Designing a small helical binder for a ChrB C-terminal domain

The surface this binder covers on the ChrB C-terminal domain-containing protein is a patchwork of loops, strands and helices, with acidic and basic side chains around a few nonpolar ones. The binder, a 68-residue miniprotein, meets it with its first and third helices. Every structure and binding effect described here is computed, not measured.

Target sequence: MKWITREKARVDRIACPWLIRKFVDPDAVFLFVPRDRVIEEAKRTGAIPFDTPGAELFHYKEGDYEFVTFDSIIRKYKLRDDALLELAKIVRGADASIPDAPPESAGLEAAATGFNLIAKDDFENMRMQFPLYDALYEYCKSKVKEGSLLKHSVKR

Starting binder: NPIPPWRQRRIDRLKEAHRRAGGGEPEAVRALFRALRAAAAADTDNQFYLAFFLAEDLYYDILKELTQ

In silico complex, binder last:
Amino acid sequence: MKWITREKARVDRIACPWLIRKFVDPDAVFLFVPRDRVIEEAKRTGAIPFDTPGAELFHYKEGDYEFVTFDSIIRKYKLRDDALLELAKIVRGADASIPDAPPESAGLEAAATGFNLIAKDDFENMRMQFPLYDALYEYCKSKVKEGSLLKHSVKR
Amino acid sequence: NPIPPWRQRRIDRLKEAHRRAGGGEPEAVRALFRALRAAAAADTDNQFYLAFFLAEDLYYDILKELTQ
Repeated sequence: MKWITREKARVDRIACPWLIRKFVDPDAVFLFVPRDRVIEEAKRTGAIPFDTPGAELFHYKEGDYEFVTFDSIIRKYKLRDDALLELAKIVRGADASIPDAPPESAGLEAAATGFNLIAKDDFENMRMQFPLYDALYEYCKSKVKEGSLLKHSVKR
Repeated sequence: NPIPPWRQRRIDRLKEAHRRAGGGEPEAVRALFRALRAAAAADTDNQFYLAFFLAEDLYYDILKELTQ
């Protein structure tokens, strides 16, 4: 399936391609177009738009708390994975300003900024960052396992 | 005051990222943050996101120029 977003991708627009290819559509093809052409090109090509104003797969709020496009994909496709939910909070803190951002969010934001400075285009940016998200997801699995062991040990 | 707190937090986060990058305050950066302060009062969240994401893209273009 084709998926389309704005060019000059950073945190959310690289995190979302990783999420889509890994958990939603292993054969996903990504298109990056100028910001004002995403919805038009989505209609013309049949691509699913994401992370642009006007798309269903976009930021949303609950009260004053902001959720990002990564969260909306998890919600839409009913992805139920505790490690993925931990990763989602890290992505949310790197892409939005939330009061409960994990400490890892600042590191992810810095790395995404660095890759944006290095990469020649969005496809190279994806290629360089996908291993980062694979590693961060494995880290989140470890974090969830440790938290479960602690809760079981304390028993209350 | 009509500015939703989450919009101000978005702007403040970008200011903090800029401070950590050590980019200083050239006129292009000061003008960008003035525009963001005005956009914080946008009538709708979509209008805010349009303005914020445009400014964010411009900011990272400026940062790329400053680091080359």

Each variant is made from the current lead, at first the starting binder, and compared with it. All changes are in the binder.

Q: Is the N46->A variant predicted to improve on the current lead?

A: No, it is a large step backward, and no reliable binding pose emerges. N46, in helix 3, only grazes target P53, G54 and F58. Such light contact does not explain a loss this large.

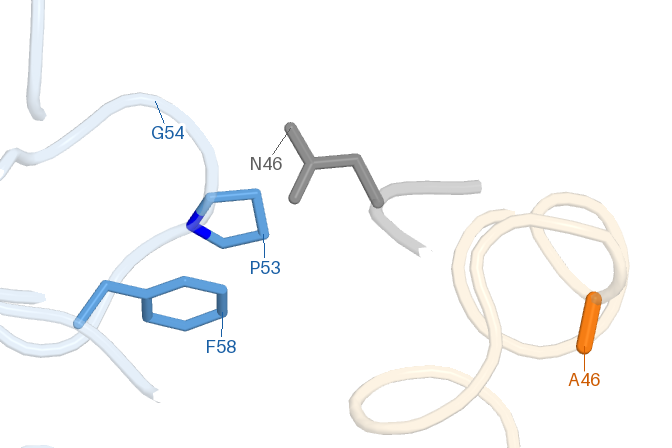
N46->A overlaid on the earlier pose near target P53, G54 and F58, with the old side chain gray, the new one orange and target residues blue. These views use one predicted model apiece and draw its polar contacts as dashes; the text goes by what most predictions agree on, which may be fewer bonds.

Q: What is the predicted net effect of A28->S on binding?

A: A large net loss, with the binder's placement left uncertain. A28 sits in helix 2 and has no lasting contact with the target. Serine is more polar and less favorable in helices, so it may unsettle the binder's own fold.

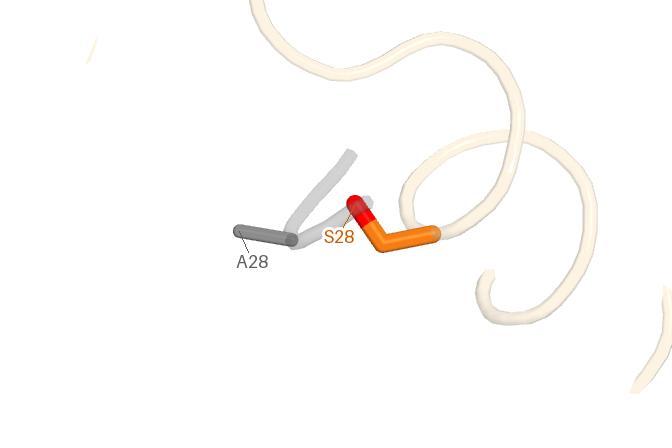
A28->S overlaid on the earlier pose, with no target residue close enough to draw.

Q: Does the variant with R13->L and D61->E gain or lose predicted affinity?

A: It loses a great deal, and has no dependable pose. In the lead, R13 of helix 1 forms a salt bridge with target E109 and hydrogen bonds to the backbone of target G93, A94 and A96. Leucine can do neither. D61 of helix 3 pairs with target K8, and glutamate keeps the charge but lengthens the reach. The arginine seems the likelier cause, though the changes are not separated.

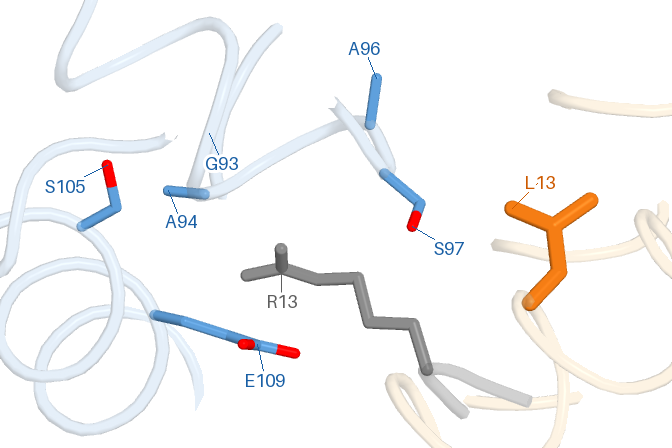
R13->L overlaid on the earlier pose near target G93, A94, A96, S97 and E109.

Q: Can the variant with K64->R and T67->F be expected to out-bind the current lead?

A: No, it falls far short and cannot be placed reliably. Near the end of helix 3, K64 rests against target L117 and T67 just brushes it. Both replacements are bulkier and may crowd this edge, but either could be responsible.

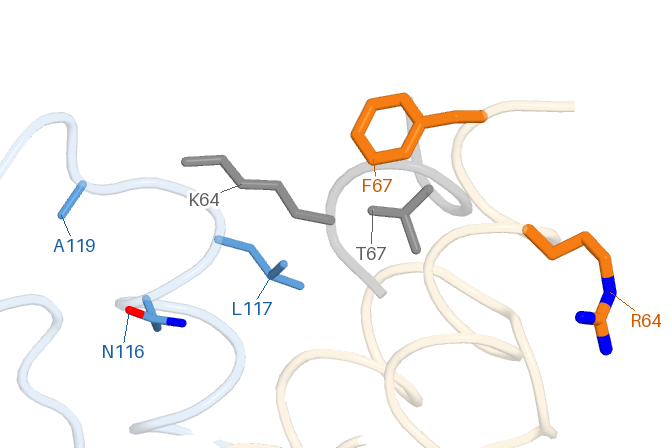
K64->R and T67->F overlaid on the earlier pose near target N116, L117 and A119.

Q: Does R10->E make the binder less effective in the predictions?

A: Yes, far less effective, with no trustworthy pose. The binder's R10, in helix 1, forms a salt bridge with target E66, hydrogen bonds to target H59 and the D95 backbone, and lies against target A96. Glutamate probably repels E66, and it cannot donate a hydrogen bond to a backbone carbonyl.

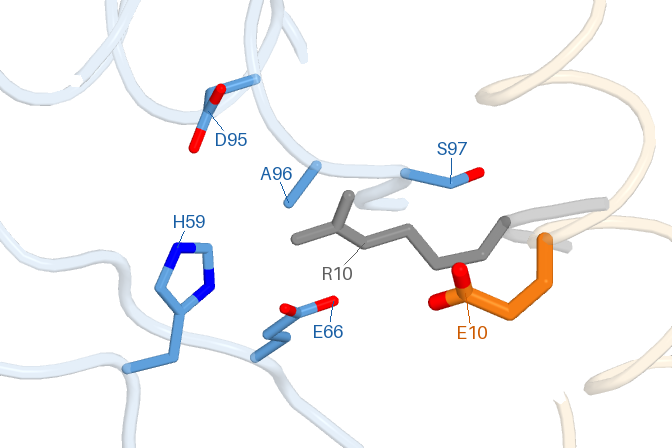
R10->E overlaid on the earlier pose near target H59, E66, D95, A96 and S97.

Q: Is the Y59->F variant predicted to be better, worse or tied?

A: Better, and it becomes the current lead. Neither ring at this helix 3 position makes steady contact with the target, although nearby binder D57 now leans on target K8. Removing the hydroxyl may help the binder's internal packing, but the contacts give no direct explanation.

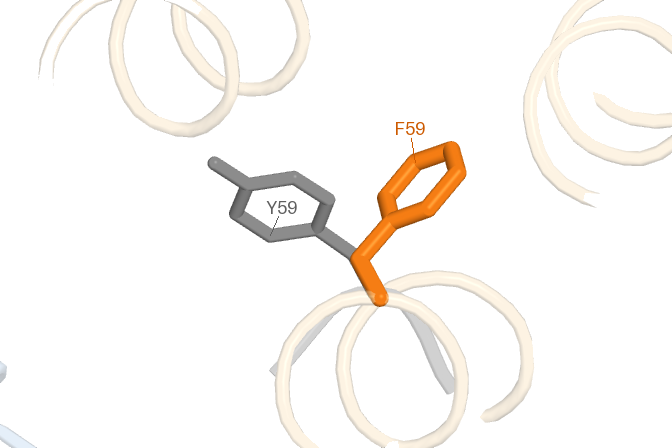
Y59->F, with no target residue close enough to draw.

Q: Is the E25->S variant a predicted improvement on the current lead?

A: No, it is a long step backward, with no settled pose. E25 lies in a binder loop and has no regular partner on the target, so the contacts leave this result unexplained.

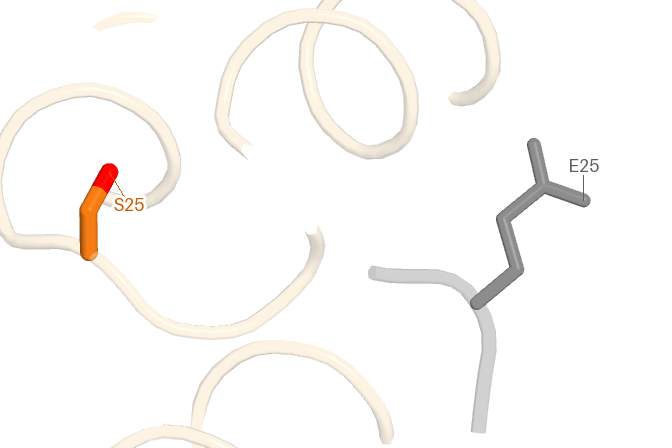
E25->S overlaid on the earlier pose, with no target residue close enough to draw.

Q: What net effect does R13->D have on computed binding?

A: A large net loss, and the pose becomes uncertain. In the lead, R13 pairs with target E109, hydrogen bonds to the target's G93 backbone and lies along its A96 and S97. Aspartate is short and would bring negative charge toward E109. Together with the earlier leucine variant, this suggests that the site needs a long, positive hydrogen bond donor.

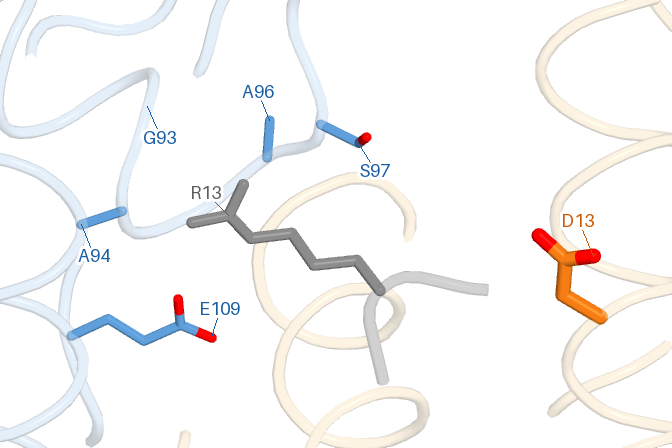
R13->D overlaid on the earlier pose near target G93, A94, A96, S97 and E109.

Q: Does the W6->L variant gain or lose modelled affinity?

A: It loses heavily, and no convincing complex forms. W6, in helix 1, lies against target K61, D64 and E66, and its backbone hydrogen bonds to D64. Leucine could keep that backbone bond, so the missing breadth of the indole ring is the probable cause.

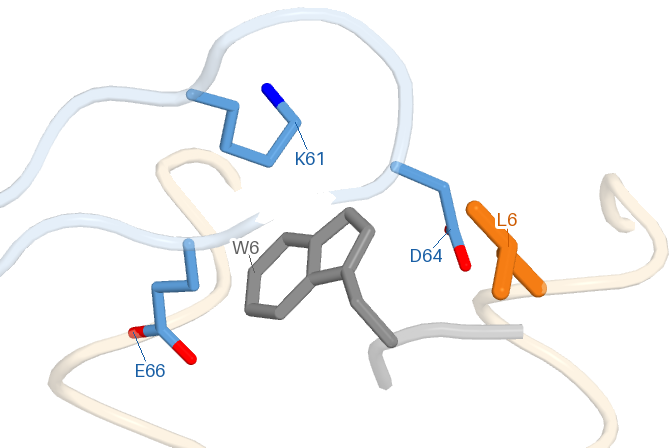
W6->L overlaid on the earlier pose near target K61, D64 and E66.

Q: Can the variant with R9->Q and R13->L out-bind the current lead in the predictions?

A: No, it falls well behind and lacks a reliable pose. R9, in helix 1, holds target D64 through a salt bridge and a hydrogen bond to its backbone. Glutamine can donate hydrogen bonds but has no charge, while leucine again removes R13's means of pairing with target E109. The share due to R9 is unknown.

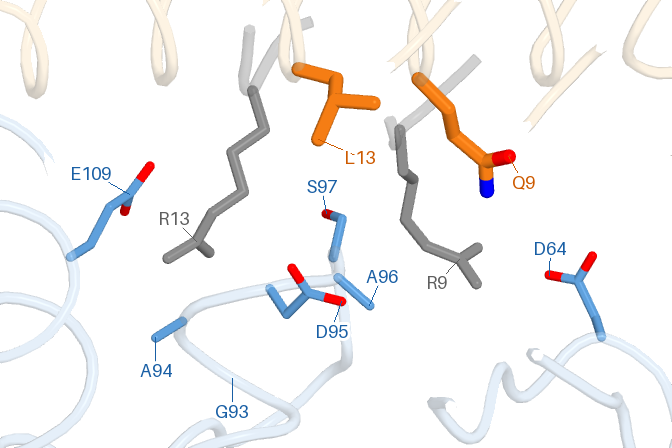
R9->Q and R13->L overlaid on the earlier pose near target D64, G93, A96, S97 and E109.

Q: Is E56->S expected to make the binder less effective?

A: Yes, much less effective, and its position on the target is unresolved. E56, in helix 3, lies against the target's R10 and forms a salt bridge with it. Serine probably lacks both the reach and the charge required.

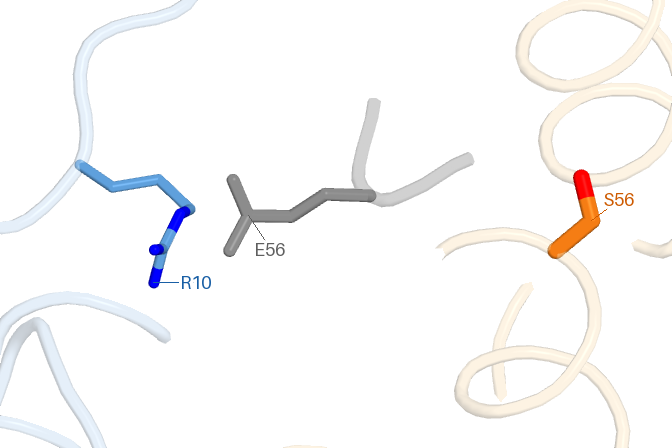
E56->S overlaid on the earlier pose beside target R10.

Q: Does the E56->R variant come out better, worse or tied in the predictions?

A: Far worse, again without a credible pose. Arginine is long, but it puts a positive charge beside the target's R10. Both replacements of E56 remove the salt bridge, which suggests that the negative charge matters.

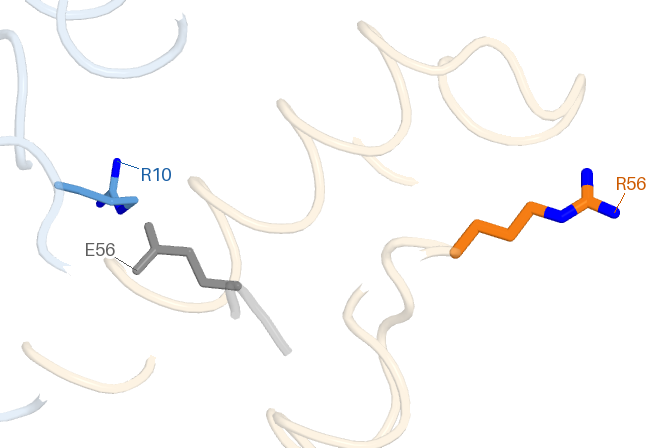
E56->R overlaid on the earlier pose beside target R10.

Q: Is the L50->A variant predicted to improve on the current lead?

A: Yes, by a wide margin, and it takes over as lead. L50, in helix 3, presses against target P53, which alanine only skims. Elsewhere, binder Y49 replaces binder R10 as a hydrogen bond partner of target H59, and binder R13 hydrogen bonds to target S97 instead of resting on it. Binder E56 loses its close packing against target R10. A smaller side chain may let the helix seat more comfortably.

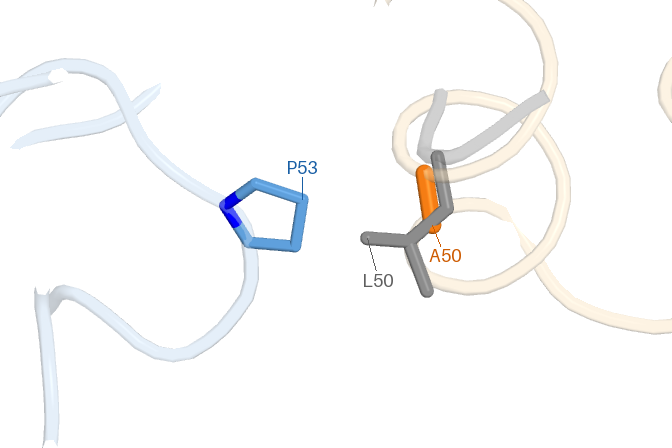
L50->A beside target P53.

Q: What is the predicted net effect of P5->A?

A: Essentially none, so the lead is unchanged. P5, in helix 1, rests on target D64. Alanine has the backbone NH that proline lacks, and makes a backbone hydrogen bond to D64 instead. Around target R10, binder E56 and D57 gain contact while binder Y60 loses a hydrogen bond. These exchanges seem to balance.

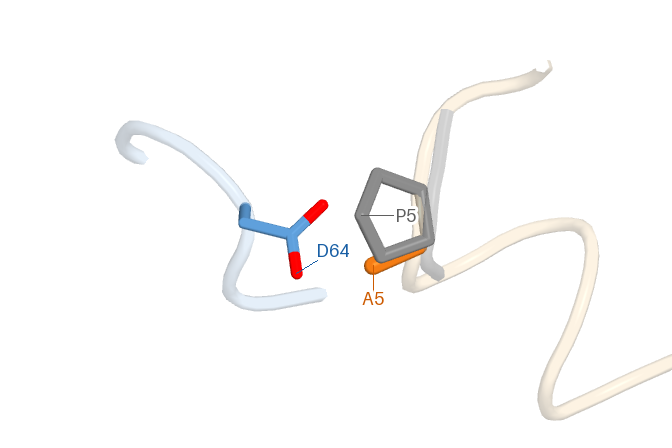
P5->A beside target D64.

Q: Does the variant with A17->L and L54->E gain or lose predicted affinity?

A: It gains, and becomes the current lead. In helix 3, L54 lies against target R35, and glutamate keeps that contact while adding a salt bridge. In helix 1, A17 has no steady target contact, and leucine just reaches target E109. Binder R10 gains contact with target S97, while binder R13 loses hydrogen bonds to target A96 and S97, as does binder Y60 to target R10. The new charge pair is a plausible cause, but neither change is tested alone.

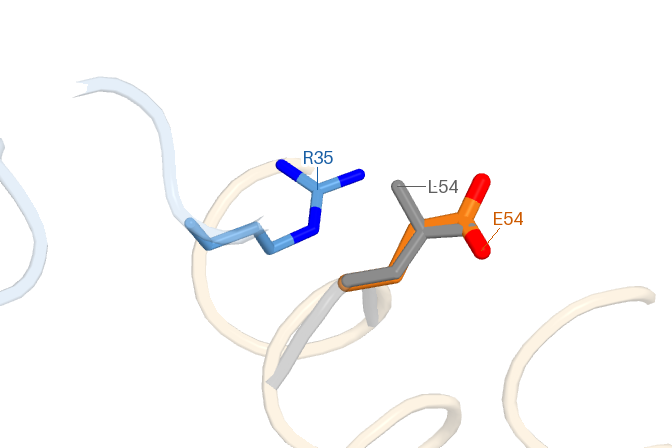
L54->E beside target R35.

Q: Can the A50->F variant be expected to out-bind the current lead?

A: No, it falls far short, with no dependable pose. A50 touches target P53 only lightly, and a phenyl ring probably does not fit there. Alanine beats both leucine and phenylalanine, which points to a tight space.

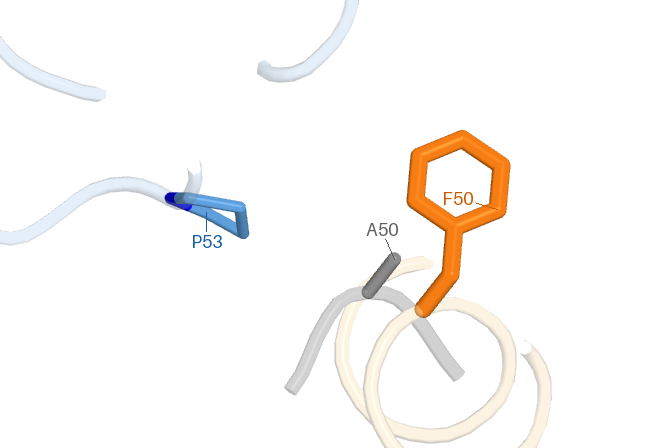
A50->F overlaid on the earlier pose beside target P53.

The best design carries A17->L, L50->A, L54->E and Y59->F. It is predicted to bind far better than the starting binder, and its interface is modelled with confidence.

Final binder: NPIPPWRQRRIDRLKELHRRAGGGEPEAVRALFRALRAAAAADTDNQFYAAFFEAEDLFYDILKELTQ

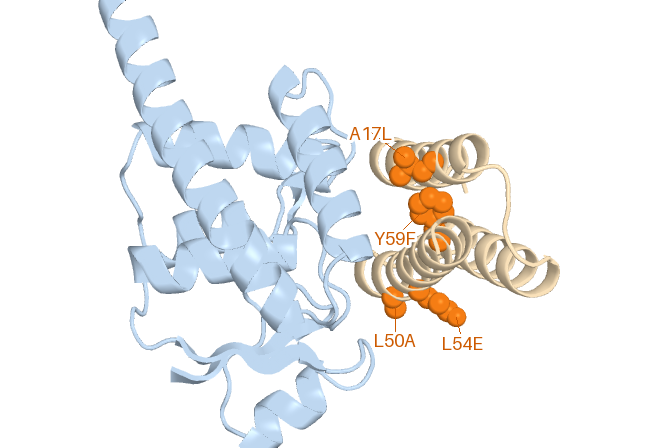
The final complex, with the target pale blue, the binder pale orange and the changed side chains as orange spheres.

On binder helix 1, the predictions favor a broad aromatic at position 6, against target K61, D64 and E66, and arginines at 10 and 13, facing target E66 and E109. Binder R9 pairs with target D64, though it is never changed alone. Position 5 accepts proline or alanine.

On helix 3, they favor an acid at 56 for target R10, probably another at 54 for target R35, and a small residue at 50 beside target P53. Binder D45, D57 and D61 pair with target K61, R35 and K8, while binder Y49 and F53 cover target F58, but none of these is tested individually. Asparagine at 46 and phenylalanine at 59 are also preferred.

The predictions argue against reversing or removing the paired charges, shrinking W6, and adding bulk at 50 or at 64 and 67 together. They also caution against treating binder residues without target contacts, such as E25 and A28, as free to change.